# Fitting an antibody to a plant initiation factor domain

A lysine projected from a strand of the target into the starting antibody, where it met aromatic rings from the heavy chain and acidic side chains from the light chain. The target was a translation initiation factor 3 C-terminal domain-containing protein from Pentapetalae. All structures and binding effects here were computed, not measured, and may be mistaken.

Target sequence: MDLKELKMGYNIDVHDYSVRLKAAQKFLKDGDKVKVIVNLKGRENEFRAKAVELLKQFQIDVGELATLEGKNFKDRNMFIVLVPNKILLQKAQDQPKEND

Starting antibody Fv: VH: EVQLVESGGGLMRPGGSLKLSCAASGFTLSRYWMSWVRQTPEKRLEWVAYISLGDDDTYYADTEKGRFTISRDNAKNTLYLQLSSLKIEDTAMYYCVRLTTVVKPIYYWGQGTSVTVSS VL: DIKMTQSPSSMYASLGERVTFTCKASQDIVSWVSWFQQRPGKSPKTLIYRASNLADGVPSRFSGSGSGQDYSLTISSLEYEDMGVYFCLQDVLEPETFGGGTKLELK

Here is the predicted structure of the unmutated complex.
């Protein structure tokens, strides 16, 4: 399980957003964690709520492929960390549980 | 069906300690962000703490200033809140909450457990 | 911190009346608002999420609207079971914050 990083601006256009969403979906299906980052600079700091909305929408659009592992909305380097849905990952791996 | 049942509340003196429990059923607690929210006697709702899935990342309201600890036992499907250095202003009904899902950000609330702090 | 202001703090209404609750945020919260109902002696229950989406099992007489800093919850025709306190919550910036609540009582 690797950590993949995807970066975007708070005002990202539809096409660039779609490219990143498709990449995240692929990484999650491969069993990787995805860190989605919005970095606010200078005058962009006043758009913090829009950046959070974008990160929350990204999580919604990824849907059942992932669950939220972590977030940071307080710093200029704002992010979410998405992990593959454990139920889907467990079913796909079909591994026996450890017993004593 | 999702159910959250809190217990462990009571009457305490200032400076005391108390551990609240929240037994979860109808879902696997470790797959969700969980939280404690309290309601004061004035009926105001306040976030107290939340805990992430997996790595037990914890987040606390500034008003606690390190006096409370959120934790869980996944084998028992149970969430905990350790209250320490209790103050009169900690008097509240404490609710266990399952946080929003990816598709529908719906909060599931427990029935609450009462904590009263008085001299 | 984002302050959520609910007004009035209490109101009286008759069965069948249209009732509107308001919630004002101290800054733009981009429609990340939830509304909760707390009936007497009960825990809170989610009515609306993301400003206007009705939660499962909530009667259609409830609706939400608003944008920016200003949000509303409306009951189109008040029923007896609607008595209680109504809270809003912003969930866009930490710390997530609740409004002070509006108590609804029957005339």
């Amino acid at each position: 399980m690797d950590l993949k990083e995807l970066k975007m601006g708070y005002n990202i256009d539809v096409h660039d957003y779609s490219v990143r969403l498709k990449a995240a979906q692929k990484f999650l299906k491969d069993g990787d964690k995805v860190k989605v980052i919005v970095n606010l600079k200078g005058r962009e700091n006043e758009f913090r709520a829009k950046a959070v909305e974008l990160l929350k929408q990204f999580q919604i659009d990824v849907g059942e492929l992932a669950t939220l592992e972590g977030k940071n909305f307080k710093d200029r380097n704002m992010f979410i960390v998405l992990v593959p849905n454990k139920i889907l990952l467990q079913k796909a791996q079909d591994q026996p549980k450890e017993n004593d | 069906e999702v159910q959250l049942v809190e217990s462990g509340g009571g009457l305490m003196r200032p400076g005391g300690s108390l551990k609240l429990s929240c037994a979860a059923s109808g879902f696997t607690l470790s797959r969700y962000w969980m939280s404690w929210v309290r309601q004061t006697p004035e009926k105001r709702l306040e976030w107290v703490a939340y805990i992430s899935l997996g790595d037990d990342d914890t987040y606390y309201a500034d008003t606690e200033k390190g006096r409370f600890t959120i934790s869980r036992d996944n084998a028992k499907n149970t969430l905990y809140l350790q209250l320490s250095s209790l103050k009169i202003e900690d008097t509240a009904m404490y609710y266990c909450v399952r946080l929003t899902t990816v598709v529908k950000p719906i909060y599931y609330w427990g029935q609450g457990t009462s904590v009263t702090v008085s001299s | 911190d984002i302050k959520m202001t609910q007004s009035p703090s209490s109101m009286y209404a008759s069965l069948g009346e249209r009732v509107t609750f308001t919630c004002k945020a101290s800054q733009d919260i981009v429609s990340w608002v939830s509304w909760f109902q707390q009936r007497p002696g009960k825990s809170p229950k989610t009515l609306i999420y993301r400003a206007s989406n009705l939660a499962d099992g909530v009667p259609s007489r409830f609706s939400g609207s608003g944008s920016g800093q200003d949000y509303s919850l409306t009951i189109s025709s008040l029923e007896y079971e609607d008595m209680g306190v109504y809270f809003c919550l912003q969930d866009v910036l930490e710390p997530e914050t609740f409004g002070g609540g509006t108590k609804l009582e029957l005339k």

Antibody residues carry H: or L: for the heavy or light chain, and target residues have no prefix. Numbering runs sequentially along each chain. A script chose the substitutions, and each candidate was compared with its parent, the best design up to that point.

## The helix and the neighboring strand

For H:L53→W + L:R50→Y, predicted affinity declined. H:L53 had grazed T67, L68, E69 and V83, while L:R50 had rested against I60 on the helix. The rings may have fitted poorly, but the candidate could not be placed reliably, so its contacts were unknown.

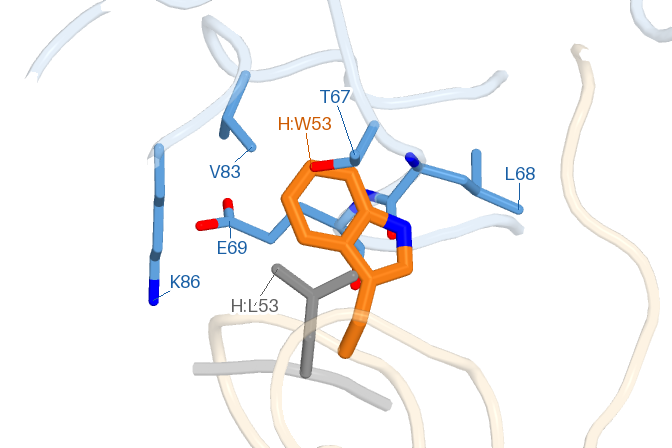
H:L53→W overlaid on the parent's pose near T67, L68 and E69, with the old side chain gray, the new one orange and target residues blue. In every panel, a dashed line is a polar contact in that particular model; the discussion ignores those that don't recur across predictions.

Following H:D57→N + L:V92→I, the target was predicted to be bound better. The longer L:I92 kept valine's contacts with A49 and V52 and also reached E53 and K56. Nearby, H:V103 gained I60 and L:W32 lost E53. H:N57 still only brushed E69, but without a negative charge. Fuller packing or reduced repulsion could have helped, and both substitutions were carried forward.

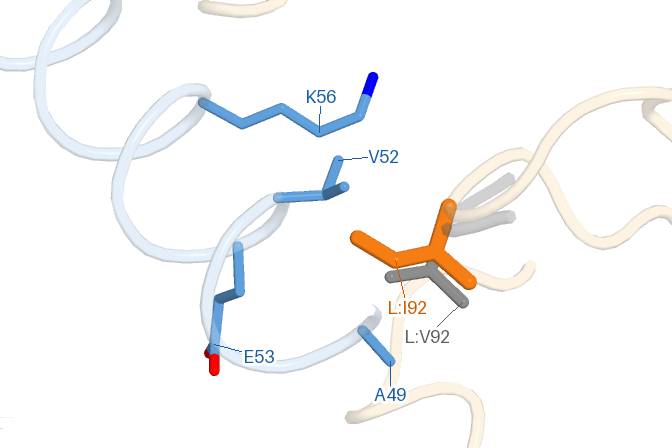
L:V92→I beside A49, V52, E53 and K56.

For L:I92→D + L:L93→R, modelled binding deteriorated sharply. The old pair had covered the helix, with L:L93 against R48 and A49. No dependable pose emerged, plausibly because aspartate was costly to bury near E53 and arginine repelled R48.

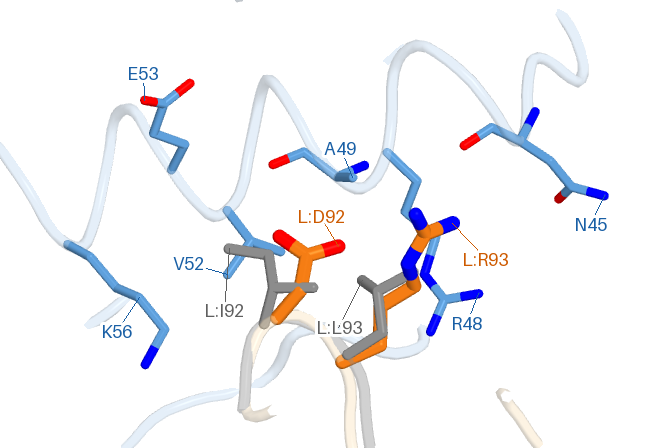
L:I92→D + L:L93→R overlaid on the parent's pose near R48, A49, V52 and E53.

With H:S52→G + L:W32→F + L:I92→D, binding was expected to be severely compromised. H:S52 had skimmed E69, and L:W32 had lain against K56 and I60. The new contacts were unresolved. Aspartate in place of L:I92 was again a suspect, although the smaller aromatic ring could also have cost packing.

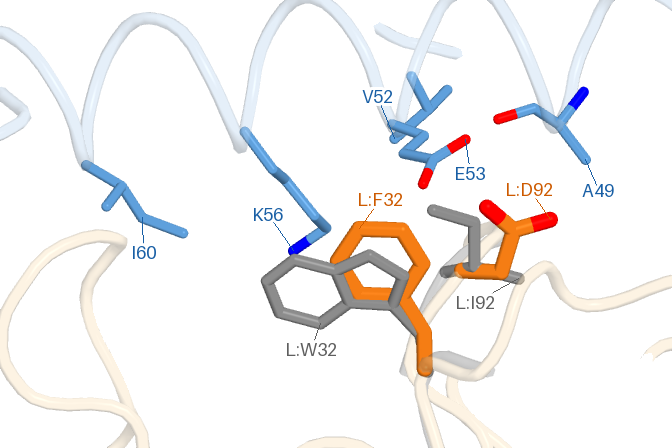
L:I92→D + L:W32→F overlaid on the parent's pose near V52, E53, K56 and I60.

For H:L53→F + L:W32→K, predicted affinity fell steeply. In this parent, H:L53 sat against T67, L68 and E69. The candidate had no reliable pose, but replacing a broad ring with a positive charge beside K56 seemed a likely liability.

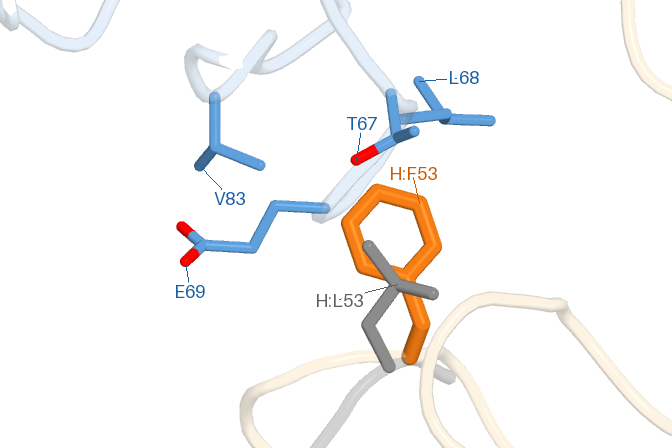
H:L53→F overlaid on the parent's pose near T67, L68, E69 and V83.

## Around K71

Following H:R31→K + H:L53→G + H:Y59→W, the target was predicted to be bound less well. H:R31 had formed a salt bridge with D100, and H:Y59 had just reached K71. Glycine removed the side chain lying on the strand, a possible cost, though the uncertain pose left the cause open.

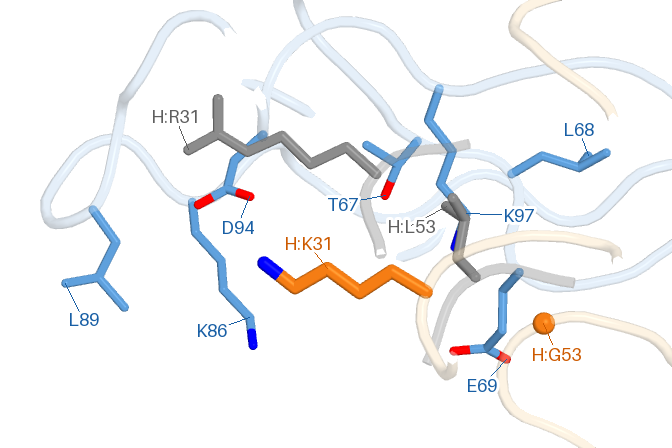
H:L53→G + H:R31→K with T67, L68, E69 and K86.

For H:S52→G + H:Y59→F, modelled binding persisted about unchanged. The faint contacts with E69 and K71 disappeared, while H:R31 picked up I87. Neither hydroxyl appeared to contribute much at this stage, and the parent was retained.

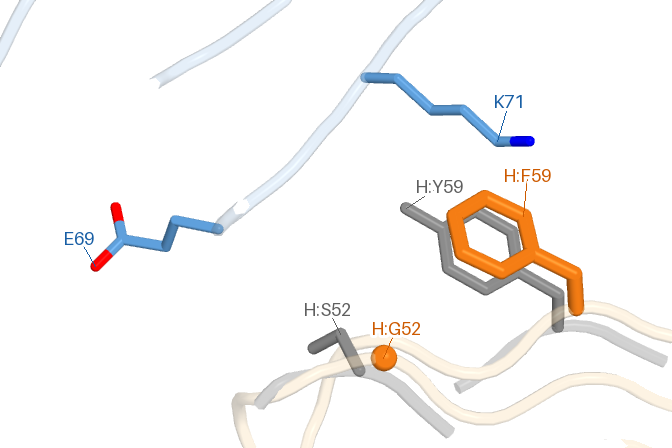
H:Y59→F + H:S52→G near E69 and K71.

With H:L29→I + L:E94→D, binding was expected to improve. The shorter acid kept the K71 salt bridge and traded packing on K74 for packing on F73 and hydrogen bonds to its backbone. H:N57 also bonded to the E69 backbone, while L:W32 lost I60. Neither H:L29 nor its replacement steadily touched the target, so aspartate was the likelier contributor, though it was not tested alone. Both substitutions entered the parent.

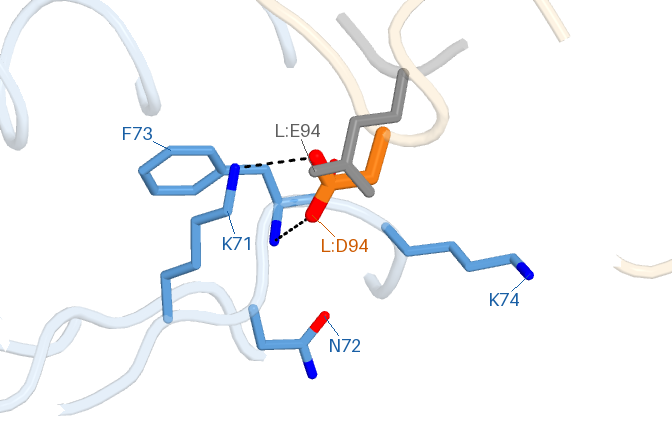
L:E94→D beside K71, N72, F73 and K74.

## Helix packing and strand hydrogen bonds

For H:Y59→H + L:D56→L + L:I92→W, predicted affinity dropped greatly. H:Y59 had by now gained a hydrogen bond to the K71 backbone, whereas L:D56 had no lasting contact. No convincing pose was found. Histidine may have been too short to keep that bond, or tryptophan too large for isoleucine's place on the helix.

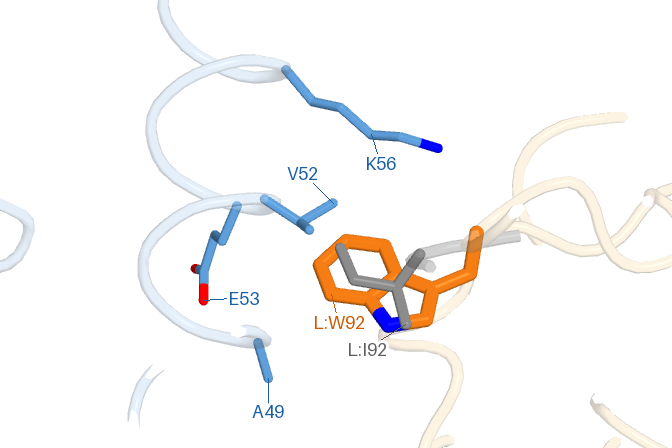
L:I92→W beside A49, V52, E53 and K56.

Following H:R31→W + H:W33→R + H:N57→K, the target was predicted to be bound far worse. H:R31 had touched I87, while H:W33 had covered L68, G70 and K71 and hydrogen-bonded to the L68 backbone. The new arrangement was uncertain, but the substitutions probably disrupted this fit and the bond from H:N57 to E69, while bringing positive charge near K71.

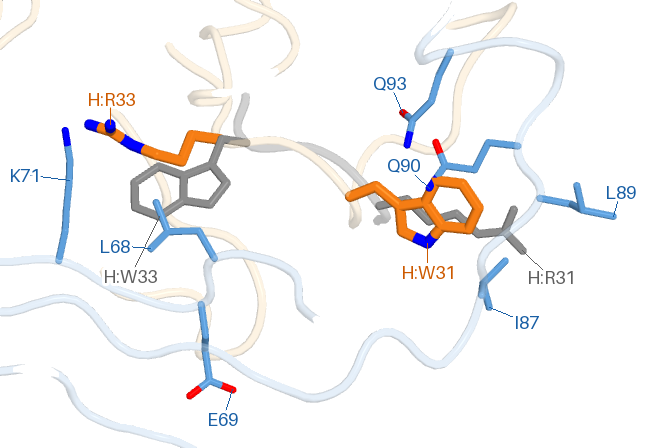
H:W33→R + H:R31→W overlaid on the parent's pose near L68, E69, K71 and I87.

For H:Y59→F + L:I92→Q, modelled binding deteriorated badly, and no pose could be trusted. Glutamine put a polar amide where isoleucine had covered A49 and V52. Phenylalanine had been tolerated earlier, but that was before H:Y59 bonded to the K71 backbone, so either substitution could have hurt.

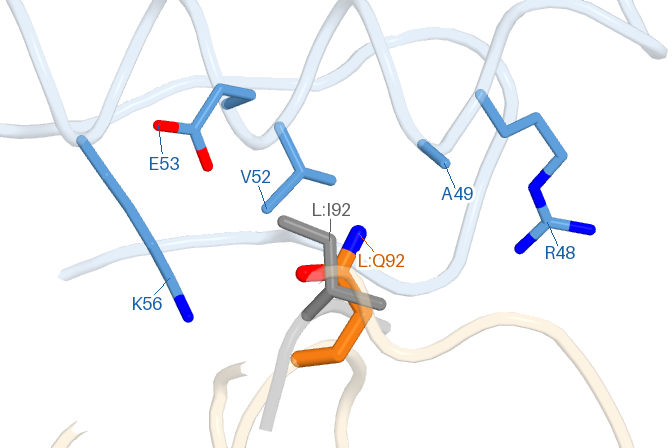
L:I92→Q beside R48, A49, V52, E53 and K56.

## The rim of the site

With H:P105→S + L:V30→Y, binding was expected to strengthen. Tyrosine kept valine's contacts with A49 and E53 and extended to K50. The pose shifted: H:V102 exchanged packing on K56 for a backbone hydrogen bond to Q59, H:K104 met L68, and L:W32 regained I60. Neither proline nor serine made steady contact, although removing proline may have let the loop resettle. Both substitutions were kept.

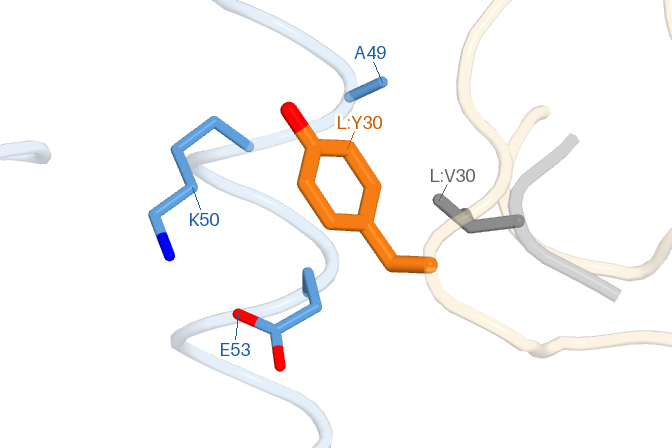
L:V30→Y beside A49, K50 and E53.

For H:F27→N + H:S52→Y, predicted affinity declined. The first position stayed out of contact, while the new tyrosine leaned on K71 where serine had only skimmed E69. In the shifted pose, H:L53 gained packing and a backbone hydrogen bond with E69, and H:Y59 moved from K71 to K74. However, H:N57 and H:Y59 lost their bonds to the strand's backbone, which may have outweighed the gains.

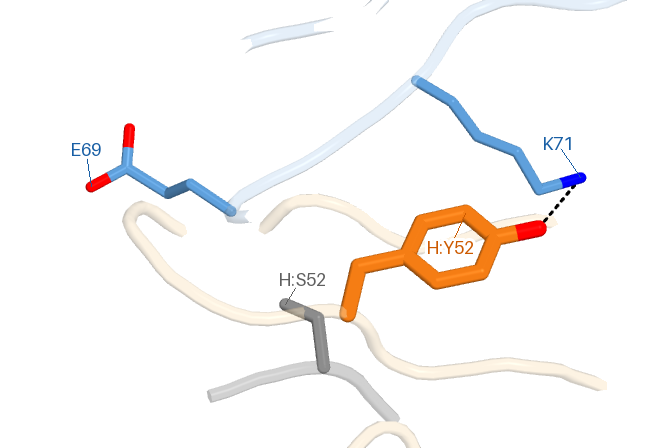
H:S52→Y near E69 and K71.

Following H:R31→S + H:D56→E + H:K104→E, the target was predicted to be bound more tightly. The pose moved again, and H:E104 kept the L68 contact while adding a hydrogen bond to Q59, whose amide was a natural donor for a carboxylate. H:S31 gave up arginine's contact with A92, and H:E56 came close to the like-charged E69. The new bond perhaps offset those apparent costs, and all three substitutions joined the parent.

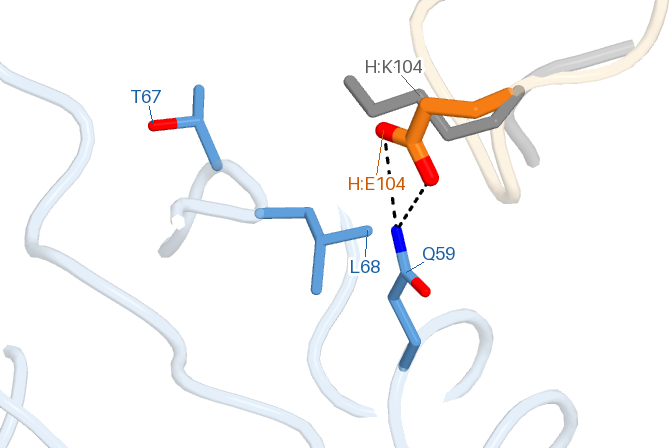
H:K104→E beside Q59, T67 and L68.

## The center of the site

For L:L93→D + L:D94→Y, modelled binding worsened greatly. L:L93 had covered R48, A49 and V52, and L:D94 had paired with K71. There was no reliable new pose, but the loss of both a nonpolar side chain and a salt-bridge partner offered a plausible explanation.

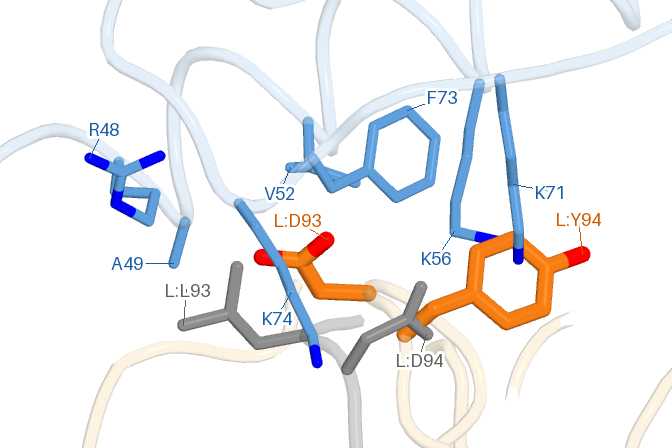
L:L93→D + L:D94→Y overlaid on the parent's pose near R48, A49, V52 and K71.

With H:W33→T + L:W32→D, binding was expected to be heavily impaired. Threonine lost tryptophan's strand packing and its hydrogen bond to L68. L:D32 stayed against K56 and formed a salt bridge with it, but no longer reached I60. The pose shifted, and H:E104 lost its bond to Q59. The added charge pair apparently could not replace what the large rings had provided.

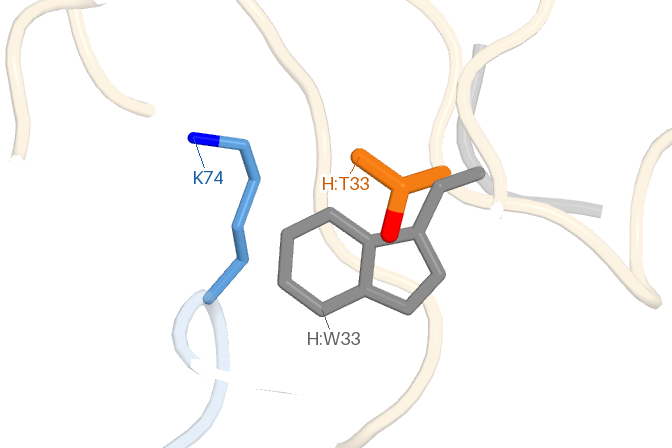
H:W33→T with K74, showing the parent overlaid on the candidate's pose.

## What this target wanted

The best design combined H:L29→I + H:R31→S + H:D56→E + H:D57→N + H:K104→E + H:P105→S with L:V30→Y + L:V92→I + L:E94→D. It was predicted to bind far better than the start, with a confidently modelled interface.

Final sequence: VH: EVQLVESGGGLMRPGGSLKLSCAASGFTISSYWMSWVRQTPEKRLEWVAYISLGDENTYYADTEKGRFTISRDNAKNTLYLQLSSLKIEDTAMYYCVRLTTVVESIYYWGQGTSVTVSS VL: DIKMTQSPSSMYASLGERVTFTCKASQDIYSWVSWFQQRPGKSPKTLIYRASNLADGVPSRFSGSGSGQDYSLTISSLEYEDMGVYFCLQDILDPETFGGGTKLELK

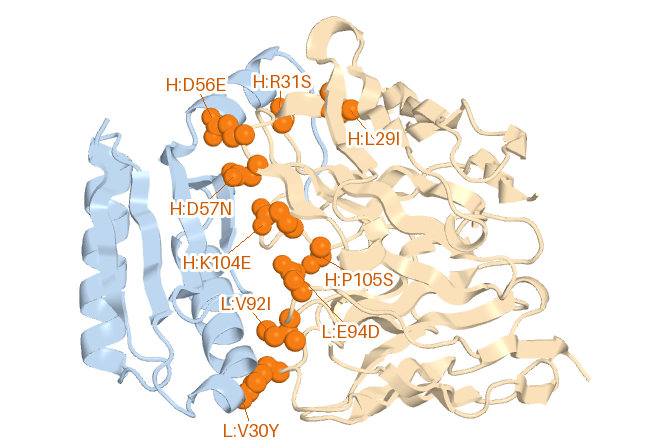
The final complex, with the target pale blue, the binder pale orange and side chains that differ from the start as orange spheres.

Along the helix, the predictions favored nonpolar and aromatic coverage despite the target's many charges. L:I92 and L:L93 sat over A49 and V52, L:Y30 reached K50, and L:W32 spanned K56 and I60, with H:V102, H:V103 and L:R50 also around I60.

Along the strand, they favored the broad ring of H:W33 and side chains able to hydrogen-bond to the backbone, as H:N57 and H:Y59 did. Acids fitted where they had a partner: L:D94 with K71, H:E104 with Q59 and H:D62 with K74.

The predictions disfavored candidates that put polar, charged or very bulky residues in place of L:I92, put a charge in place of L:L93, or replaced H:W33, L:W32, H:L53 or the acid facing K71. Because substitutions always came in groups, these preferences for individual positions remained inferences.